The target is a DUF6445 family protein from Xenorhabdus bovienii.

Target sequence: MSYINEDVSASCPKPDGFAQGKFRIAVANDNEKRRDNVHVDQQKYSGIVYLAPNSLCKGGVAFYKHEKTGEIFFNKTVIQSEEFPTFGGDDFHKRVLSYFKDADNWEKIGEIPMRFNRAVIIMARVFHGSTGIFGDSMENGRLTQHFEFYTNDN

Starting binder sequence: MPTLREILEEFLRLAEALERYYKEKYGIDLPAVVIDILRDPETGEPYLRVTVWEDGKPYESFILRPRR

This is the structural model for those sequences.
Amino acid sequence: MSYINEDVSASCPKPDGFAQGKFRIAVANDNEKRRDNVHVDQQKYSGIVYLAPNSLCKGGVAFYKHEKTGEIFFNKTVIQSEEFPTFGGDDFHKRVLSYFKDADNWEKIGEIPMRFNRAVIIMARVFHGSTGIFGDSMENGRLTQHFEFYTNDN
Amino acid sequence: MPTLREILEEFLRLAEALERYYKEKYGIDLPAVVIDILRDPETGEPYLRVTVWEDGKPYESFILRPRR
């Protein structure tokens, strides 16, 4: 891959030491579990540019609704809902991760298909996750380029 | 010739503007803005197709061209 990390200086008003524009390749048996699980991100916007040829593309990015509340954003209503992990203890983050991994908590409400040369700007605090796993090598896997956008006002 | 950084900054500004517009006018919280980079089949010139998505489906699309 000739483009890995070439444009790490891209456009966040306050990039705090992470690489902008990093390339990722995912294959069928080498799944990046964090991106494929339902999650939210701390930045305000996430950018994904799809770079796999259209003949290889499967899936894309899916969006989810929290089953018990109907919310699409991670917010106070979700945090205060029944069975959401209570803050505290050394294992709090593990309990939150387990909650997000439990498919019974989420209803898939739609998917933006992967397409070559498609950029998706995601409101990063909505519930989302990557879909579609394909390929078995660096040449035919799921190639994406990622960006994180923060604001000074949040 | 625009750099990658300049292109992404334009995409971000567009997404922010659309987010505010749909929130203010329709009360809609957009989950995402989709930008396809396409080429005119007759001229070979690049253009953008911008799609706003609501409830997991495309809601509206716009065509943006570089020369006005």

Every structure and outcome here is predicted, and none comes from a binding measurement.

What does I35V do in the binder's first strand?

Prediction: It ranks lower than the starting design, which stays the reference for comparison. Valine keeps the backbone hydrogen bond to target Ala119, but binder Phe11 loses touch with that residue. The shorter side chain may loosen the nearby packing.

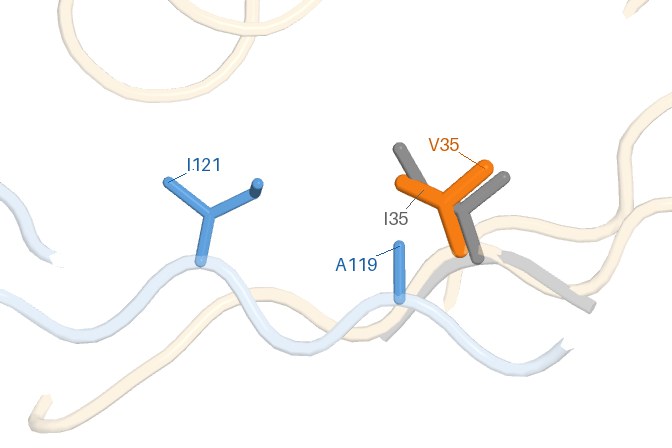
I35V beside target Ala119 and Ile121, with the old side chain gray, the new one orange and target residues blue. In every panel, a dashed line is a polar contact in that particular model; the description keeps to bonds found in a majority of the models.

How does L4F + E16L + I35S fare?

Prediction: The trio comes out behind and is dropped. In the binder's helix, Phe4 reaches target Val49 and Leu16 still meets target Tyr45, while Ser35 keeps the strand's backbone bond. However, binder Leu12 and Glu19 both lose their hold on Tyr45. That may matter, though no single edit can be blamed.

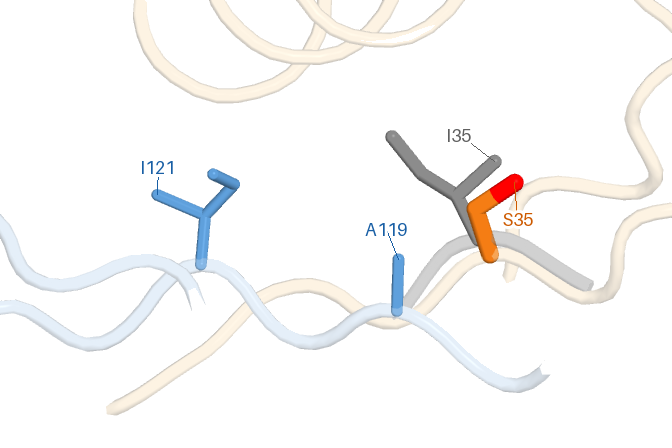
I35S with target Ala119 and Ile121.

What about L8M + E16A + I35V?

Prediction: This design ranks higher and becomes the reference, carrying all three edits forward. Binder Leu8 rested against target Phe147; flexible, nonpolar Met8 also reaches Gly47, Val49 and Ala119. Ala16 only grazes target Tyr45, where glutamate had packed, and Val35 keeps its backbone bond. Methionine's wider reach is a plausible explanation, especially as I35V alone ranked lower, but this step cannot separate it from E16A.

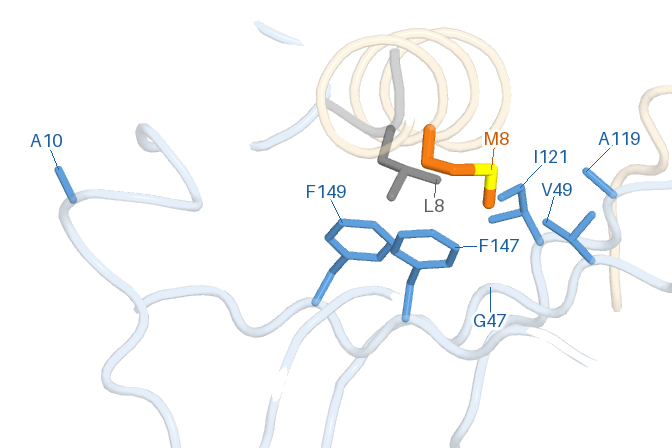
L8M among target Ala10, Gly47, Val49, Ala119, Ile121, Phe147 and Phe149.

Does D55N, in a binder loop, make a difference?

Prediction: It comes out about level, so the reference stands. Aspartate merely brushes target Ile109, and asparagine does the same with Ile109 and Gly110. The charge probably matters little at this fringe of the interface.

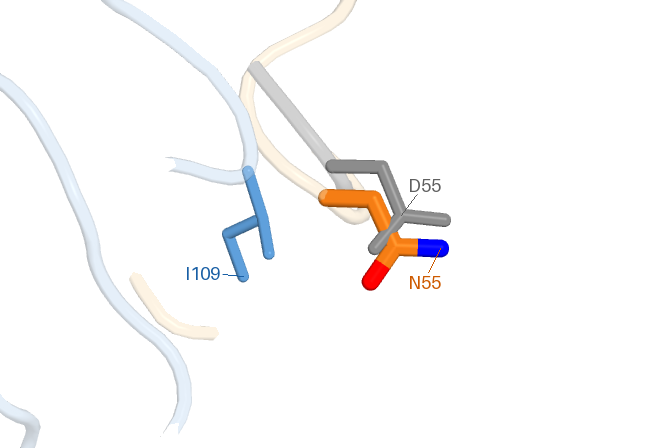
D55N next to target Ile109.

What happens with A32L in the first strand?

Prediction: The design falls far behind and is set aside. Binder Ala32 sits against target Phe63, and leucine adds Ile112 and Ile122. But the whole binder shifts, and its Met8 leaves target Gly47, Val49 and Ala119. The larger side chain seems to fit only by displacing the binder.

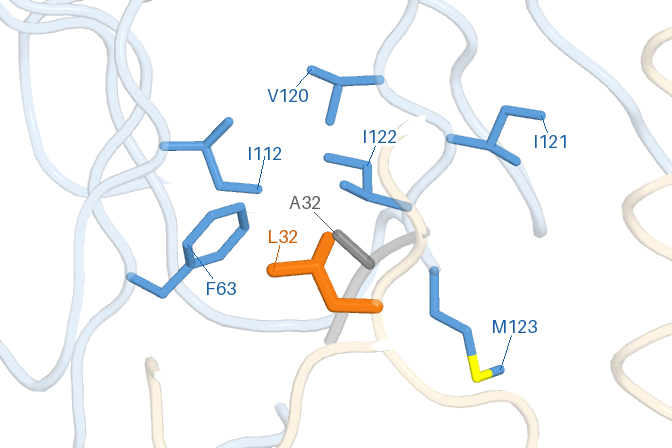
A32L with target Phe63, Ile112 and Val120 through Met123.

Where does L4I + L14H + A17L, all in the helix, land?

Prediction: It ranks far lower, and none of the edits is kept. Binder Ile4 meets target Phe147 just as leucine did. His14 has no lasting contact where leucine grazed target Tyr3, and Leu17 trades alanine's packing on Tyr3 for a faint touch on target Ile4. These modest changes do not explain so large a drop.

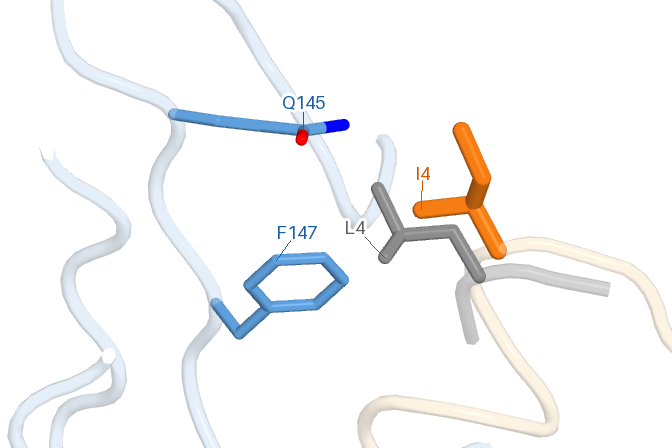
L4I near target Gln145 and Phe147.

How does L12A + V34A + D36E compare?

Prediction: The ranking is essentially unchanged, as is the reference. In the helix, Ala12 gives up target Val8 and Tyr45, keeps Phe149 and adds Ile121. In the strand, Ala34 loses valine's packing against target Ile112, Arg118 and Val120, while Glu36 extends the salt bridge with Arg118 to Arg115 as well. Binder Ile37 loses its backbone bond to target Asn117. Gains and losses may be cancelling.

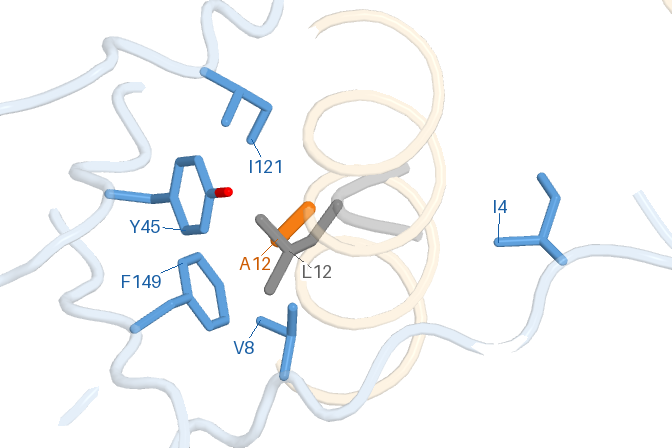
L12A with target Ile4, Val8, Tyr45, Ile121 and Phe149.

What comes of R20F in the helix?

Prediction: It is roughly a tie and is not adopted. Binder Arg20 only skims target Tyr3 and Asn5, and phenylalanine finds no stable partner. An aromatic ring apparently has little to work with here.

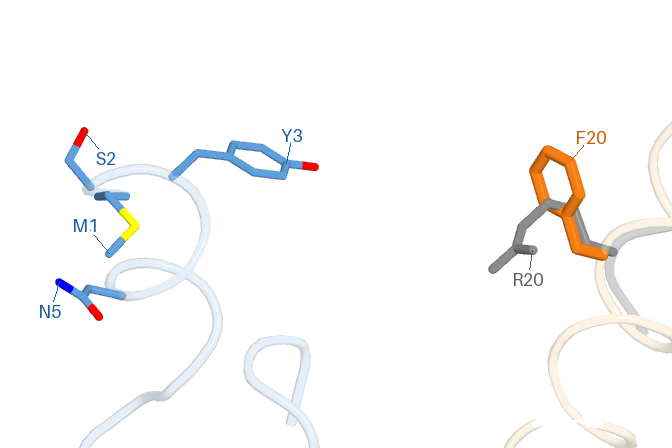
R20F near target Met1, Ser2, Tyr3 and Asn5.

And A32I in the first strand?

Prediction: It comes out far behind the reference and is discarded. Isoleucine keeps target Phe63 and adds Ile122, but binder Pro31 loses Phe63 and binder Val34 loses target Val120. Both larger residues tried at position 32 cost heavily, which suggests a tight space suited to alanine.

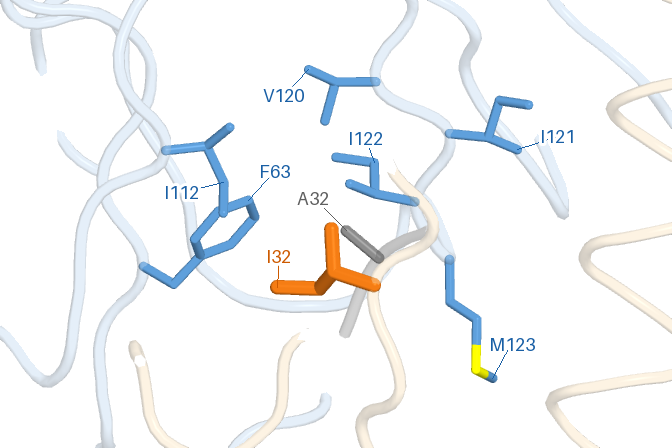
A32I with target Phe63, Ile112 and Val120 through Met123.

What is the effect of A17D + R20E + D36N?

Prediction: The combination ranks far lower and goes no further. In the helix, Asp17 only brushes the target Tyr3 that alanine packed against, and Glu20 makes no lasting contact. In the strand, Asn36 replaces the salt bridge to target Arg118 with a hydrogen bond. Losing that charge pair could contribute, as could the new acids on the helix.

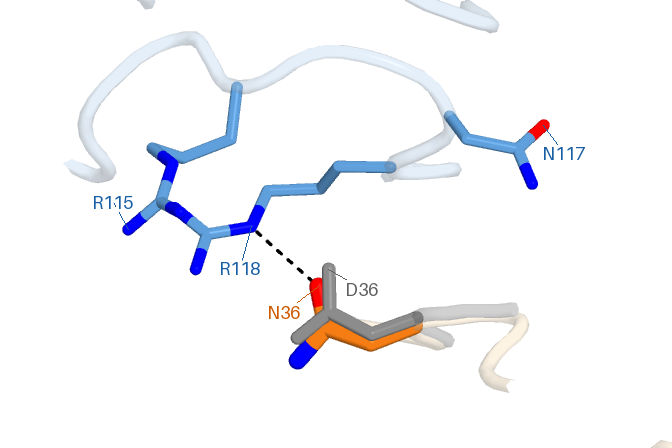
D36N with target Arg115, Asn117 and Arg118.

How does D29I play out in the loop before the first strand?

Prediction: It ranks lower, leaving the reference in place. Isoleucine keeps aspartate's contact with target Phe73 and adds Ile72, yet binder Glu19 loses its hydrogen bond to target Tyr45. The extra nonpolar contact may not make up for a disturbance nearby.

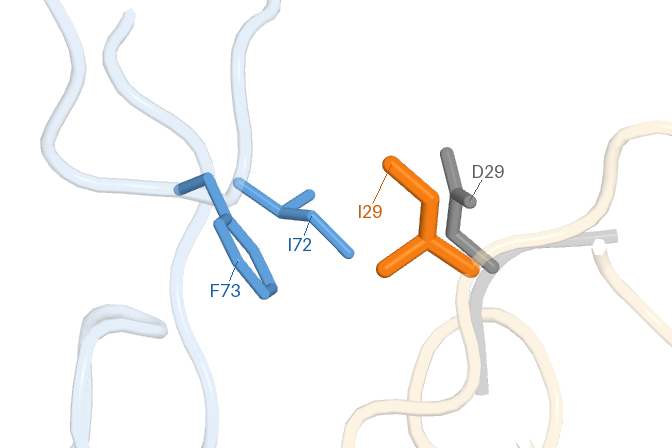
D29I beside target Ile72 and Phe73.

What does L12A do by itself?

Prediction: It comes out ahead and is carried into the new reference. Binder Leu12 touched target Val8, Tyr45 and Phe149, whereas alanine keeps only Phe149. Meanwhile binder Met8 gains Phe149, and binder Arg5 reaches target Ala10 and Gln20. Less bulk may let the helix settle more comfortably. The earlier tie now suggests that V34A and D36E together offset this benefit.

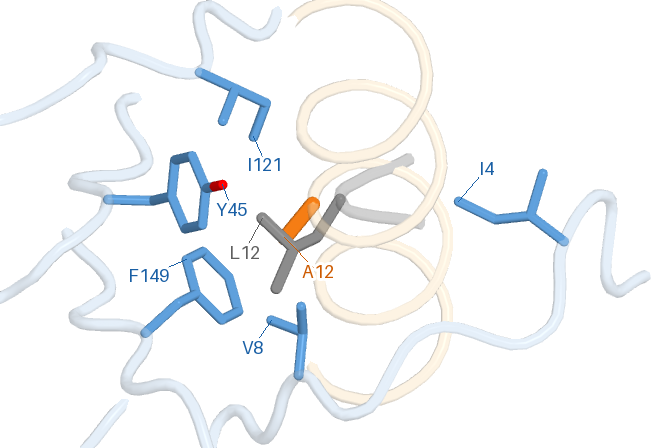
L12A with target Ile4, Val8, Tyr45, Ile121 and Phe149.

And D36N on its own?

Prediction: This edit ranks lower and is left out. The salt bridge to target Arg118 again becomes a neutral hydrogen bond. Binder Arg49 no longer sits close to the like charges of target Arg115 and Arg118, but any relief is evidently insufficient. This positive patch appears to prefer an acidic partner.

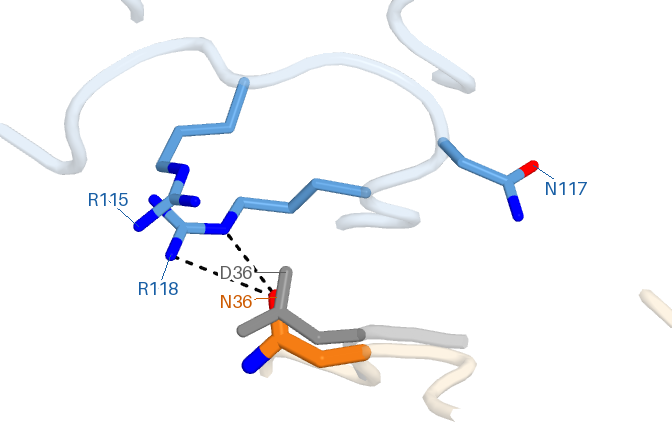
D36N with target Arg115, Asn117 and Arg118.

What follows from M8R in the helix?

Prediction: The design ranks far lower, so methionine stays. Binder Met8 lies against target Gly47, Val49, Ala119, Phe147 and Phe149. Arginine retains only Phe149 and reaches toward Gln20, while binder Arg5 and Glu9 lose their contacts with target Ala10. A charged side chain is probably a poor match for this nonpolar pocket.

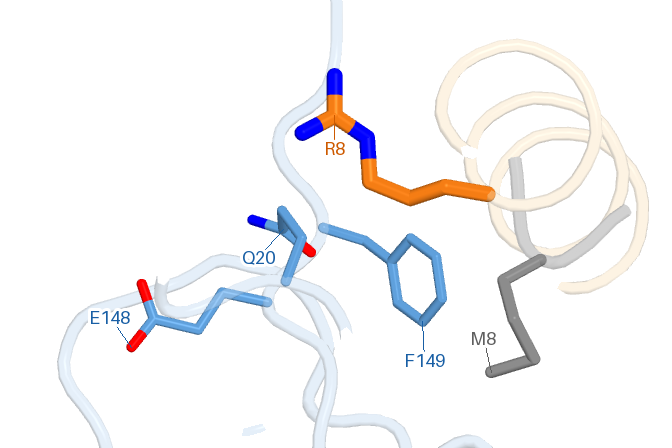
M8R with target Gln20, Glu148 and Phe149, with the old binder superimposed on the new pose.

Does L14M, also in the helix, change anything?

Prediction: The two designs finish about even, and the reference is retained. Binder Leu14 grazes target Ile4; methionine packs against Tyr3 instead, while binder Arg13 loses Ile4 and binder Met8 loses target Phe149. Rearranging contacts with the start of the target chain seems to bring no net benefit.

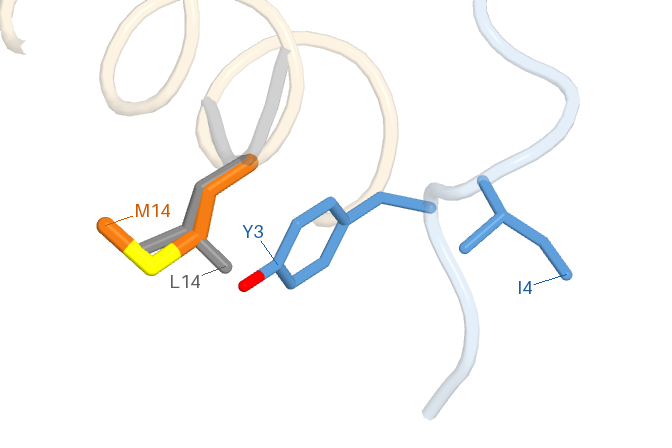
L14M near target Tyr3 and Ile4.

How does E10S + D29Y + G56T turn out?

Prediction: It comes out behind and is not carried forward. In the helix, Ser10 loses glutamate's faint contacts with target Met1 and Tyr3. In the loops, Tyr29 still meets target Phe73, and Thr56 packs against target Ile109 and Gly110 but lacks glycine's backbone bond to Ile109. Glycine may allow a backbone shape that threonine resists, though the edits are not separated.

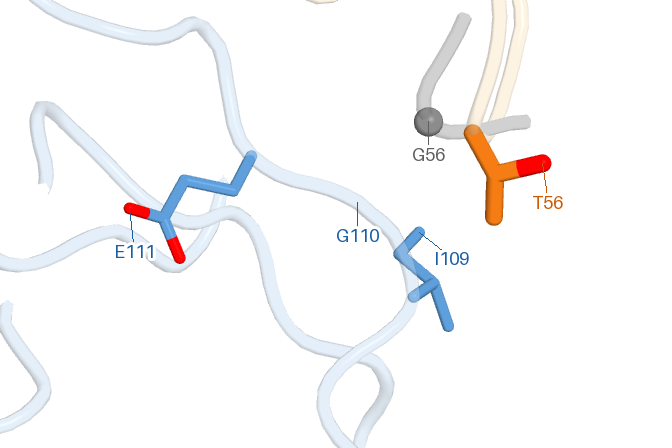
G56T with target Ile109, Gly110 and Glu111.

What does P31T do in the first strand?

Prediction: It ranks higher, and the reference now includes it. Threonine keeps proline's backbone bond to target Met123 and trades contact with Phe63 for Val126. Binder Leu30 gains target Met123 and binder Trp53 gains target Glu111, although Arg5 and Met8 lose some contacts. Threonine generally suits strands better than proline does, which may help the two chains pair.

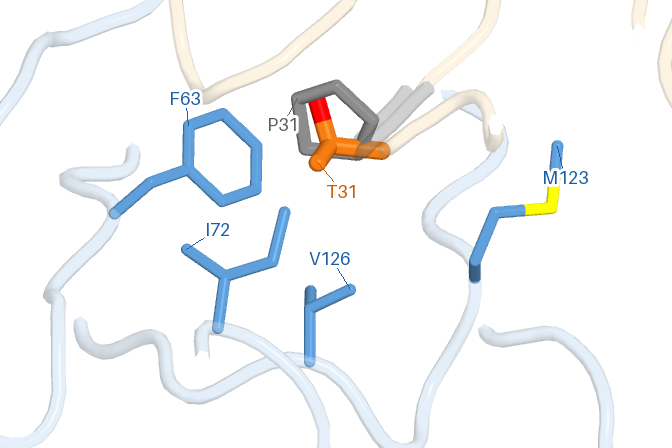
P31T with target Phe63, Ile72, Met123 and Val126.

What about F11Y in the helix?

Prediction: It ranks about the same, and phenylalanine stays. Either ring rests against target Ala119 and Ile121, so the added hydroxyl appears to be tolerated without contributing.

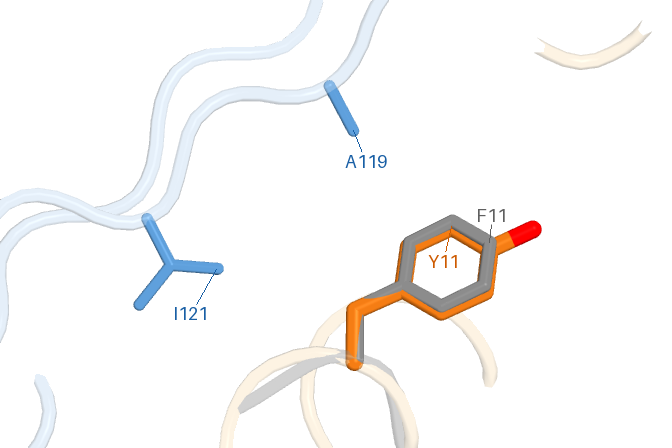
F11Y with target Ala119 and Ile121, with the old binder superimposed on the new pose.

The best design overall carries L8M + L12A + E16A + P31T + I35V. It ranks far higher than the start, and its interface is predicted with confidence.

Final binder sequence: MPTLREIMEEFARLAAALERYYKEKYGIDLTAVVVDILRDPETGEPYLRVTVWEDGKPYESFILRPRR

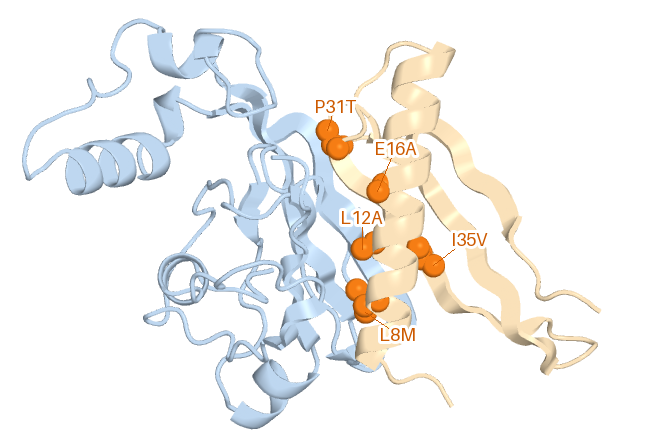
The final complex, with the target pale blue, the binder pale orange and the side chains that differ from the start as orange spheres.

For this target, the predictions favor a binder that pairs a strand with the target's own and lays a helix over the neighboring nonpolar surface. Binder positions 31, 33, 35 and 37 make backbone bonds to target Met123, Ile121, Ala119 and Asn117, respectively. Threonine is preferred to proline at 31, and alanine to leucine or isoleucine at 32. Val34 supplies packing against target Ile112, as does Trp53 from the second strand, and an acid at 36 suits target Arg115 and Arg118. Valine at 35 belongs to the best design but ranked lower when tried alone.

On the helix, the favored pattern is a flexible nonpolar residue such as methionine at 8, against target Gly47, Ala119 and Phe147, with an aromatic ring at 11 and a small side chain at 12. Binder Leu4 and Ala15 extend the nonpolar face, and Glu19 hydrogen bonds to target Tyr45.

The predictions argue against bulk at 32, arginine at 8, removing the charge at 36 and isoleucine in place of Asp29. The single edits tried at the fringe positions 14, 20 and 55 make little predicted difference.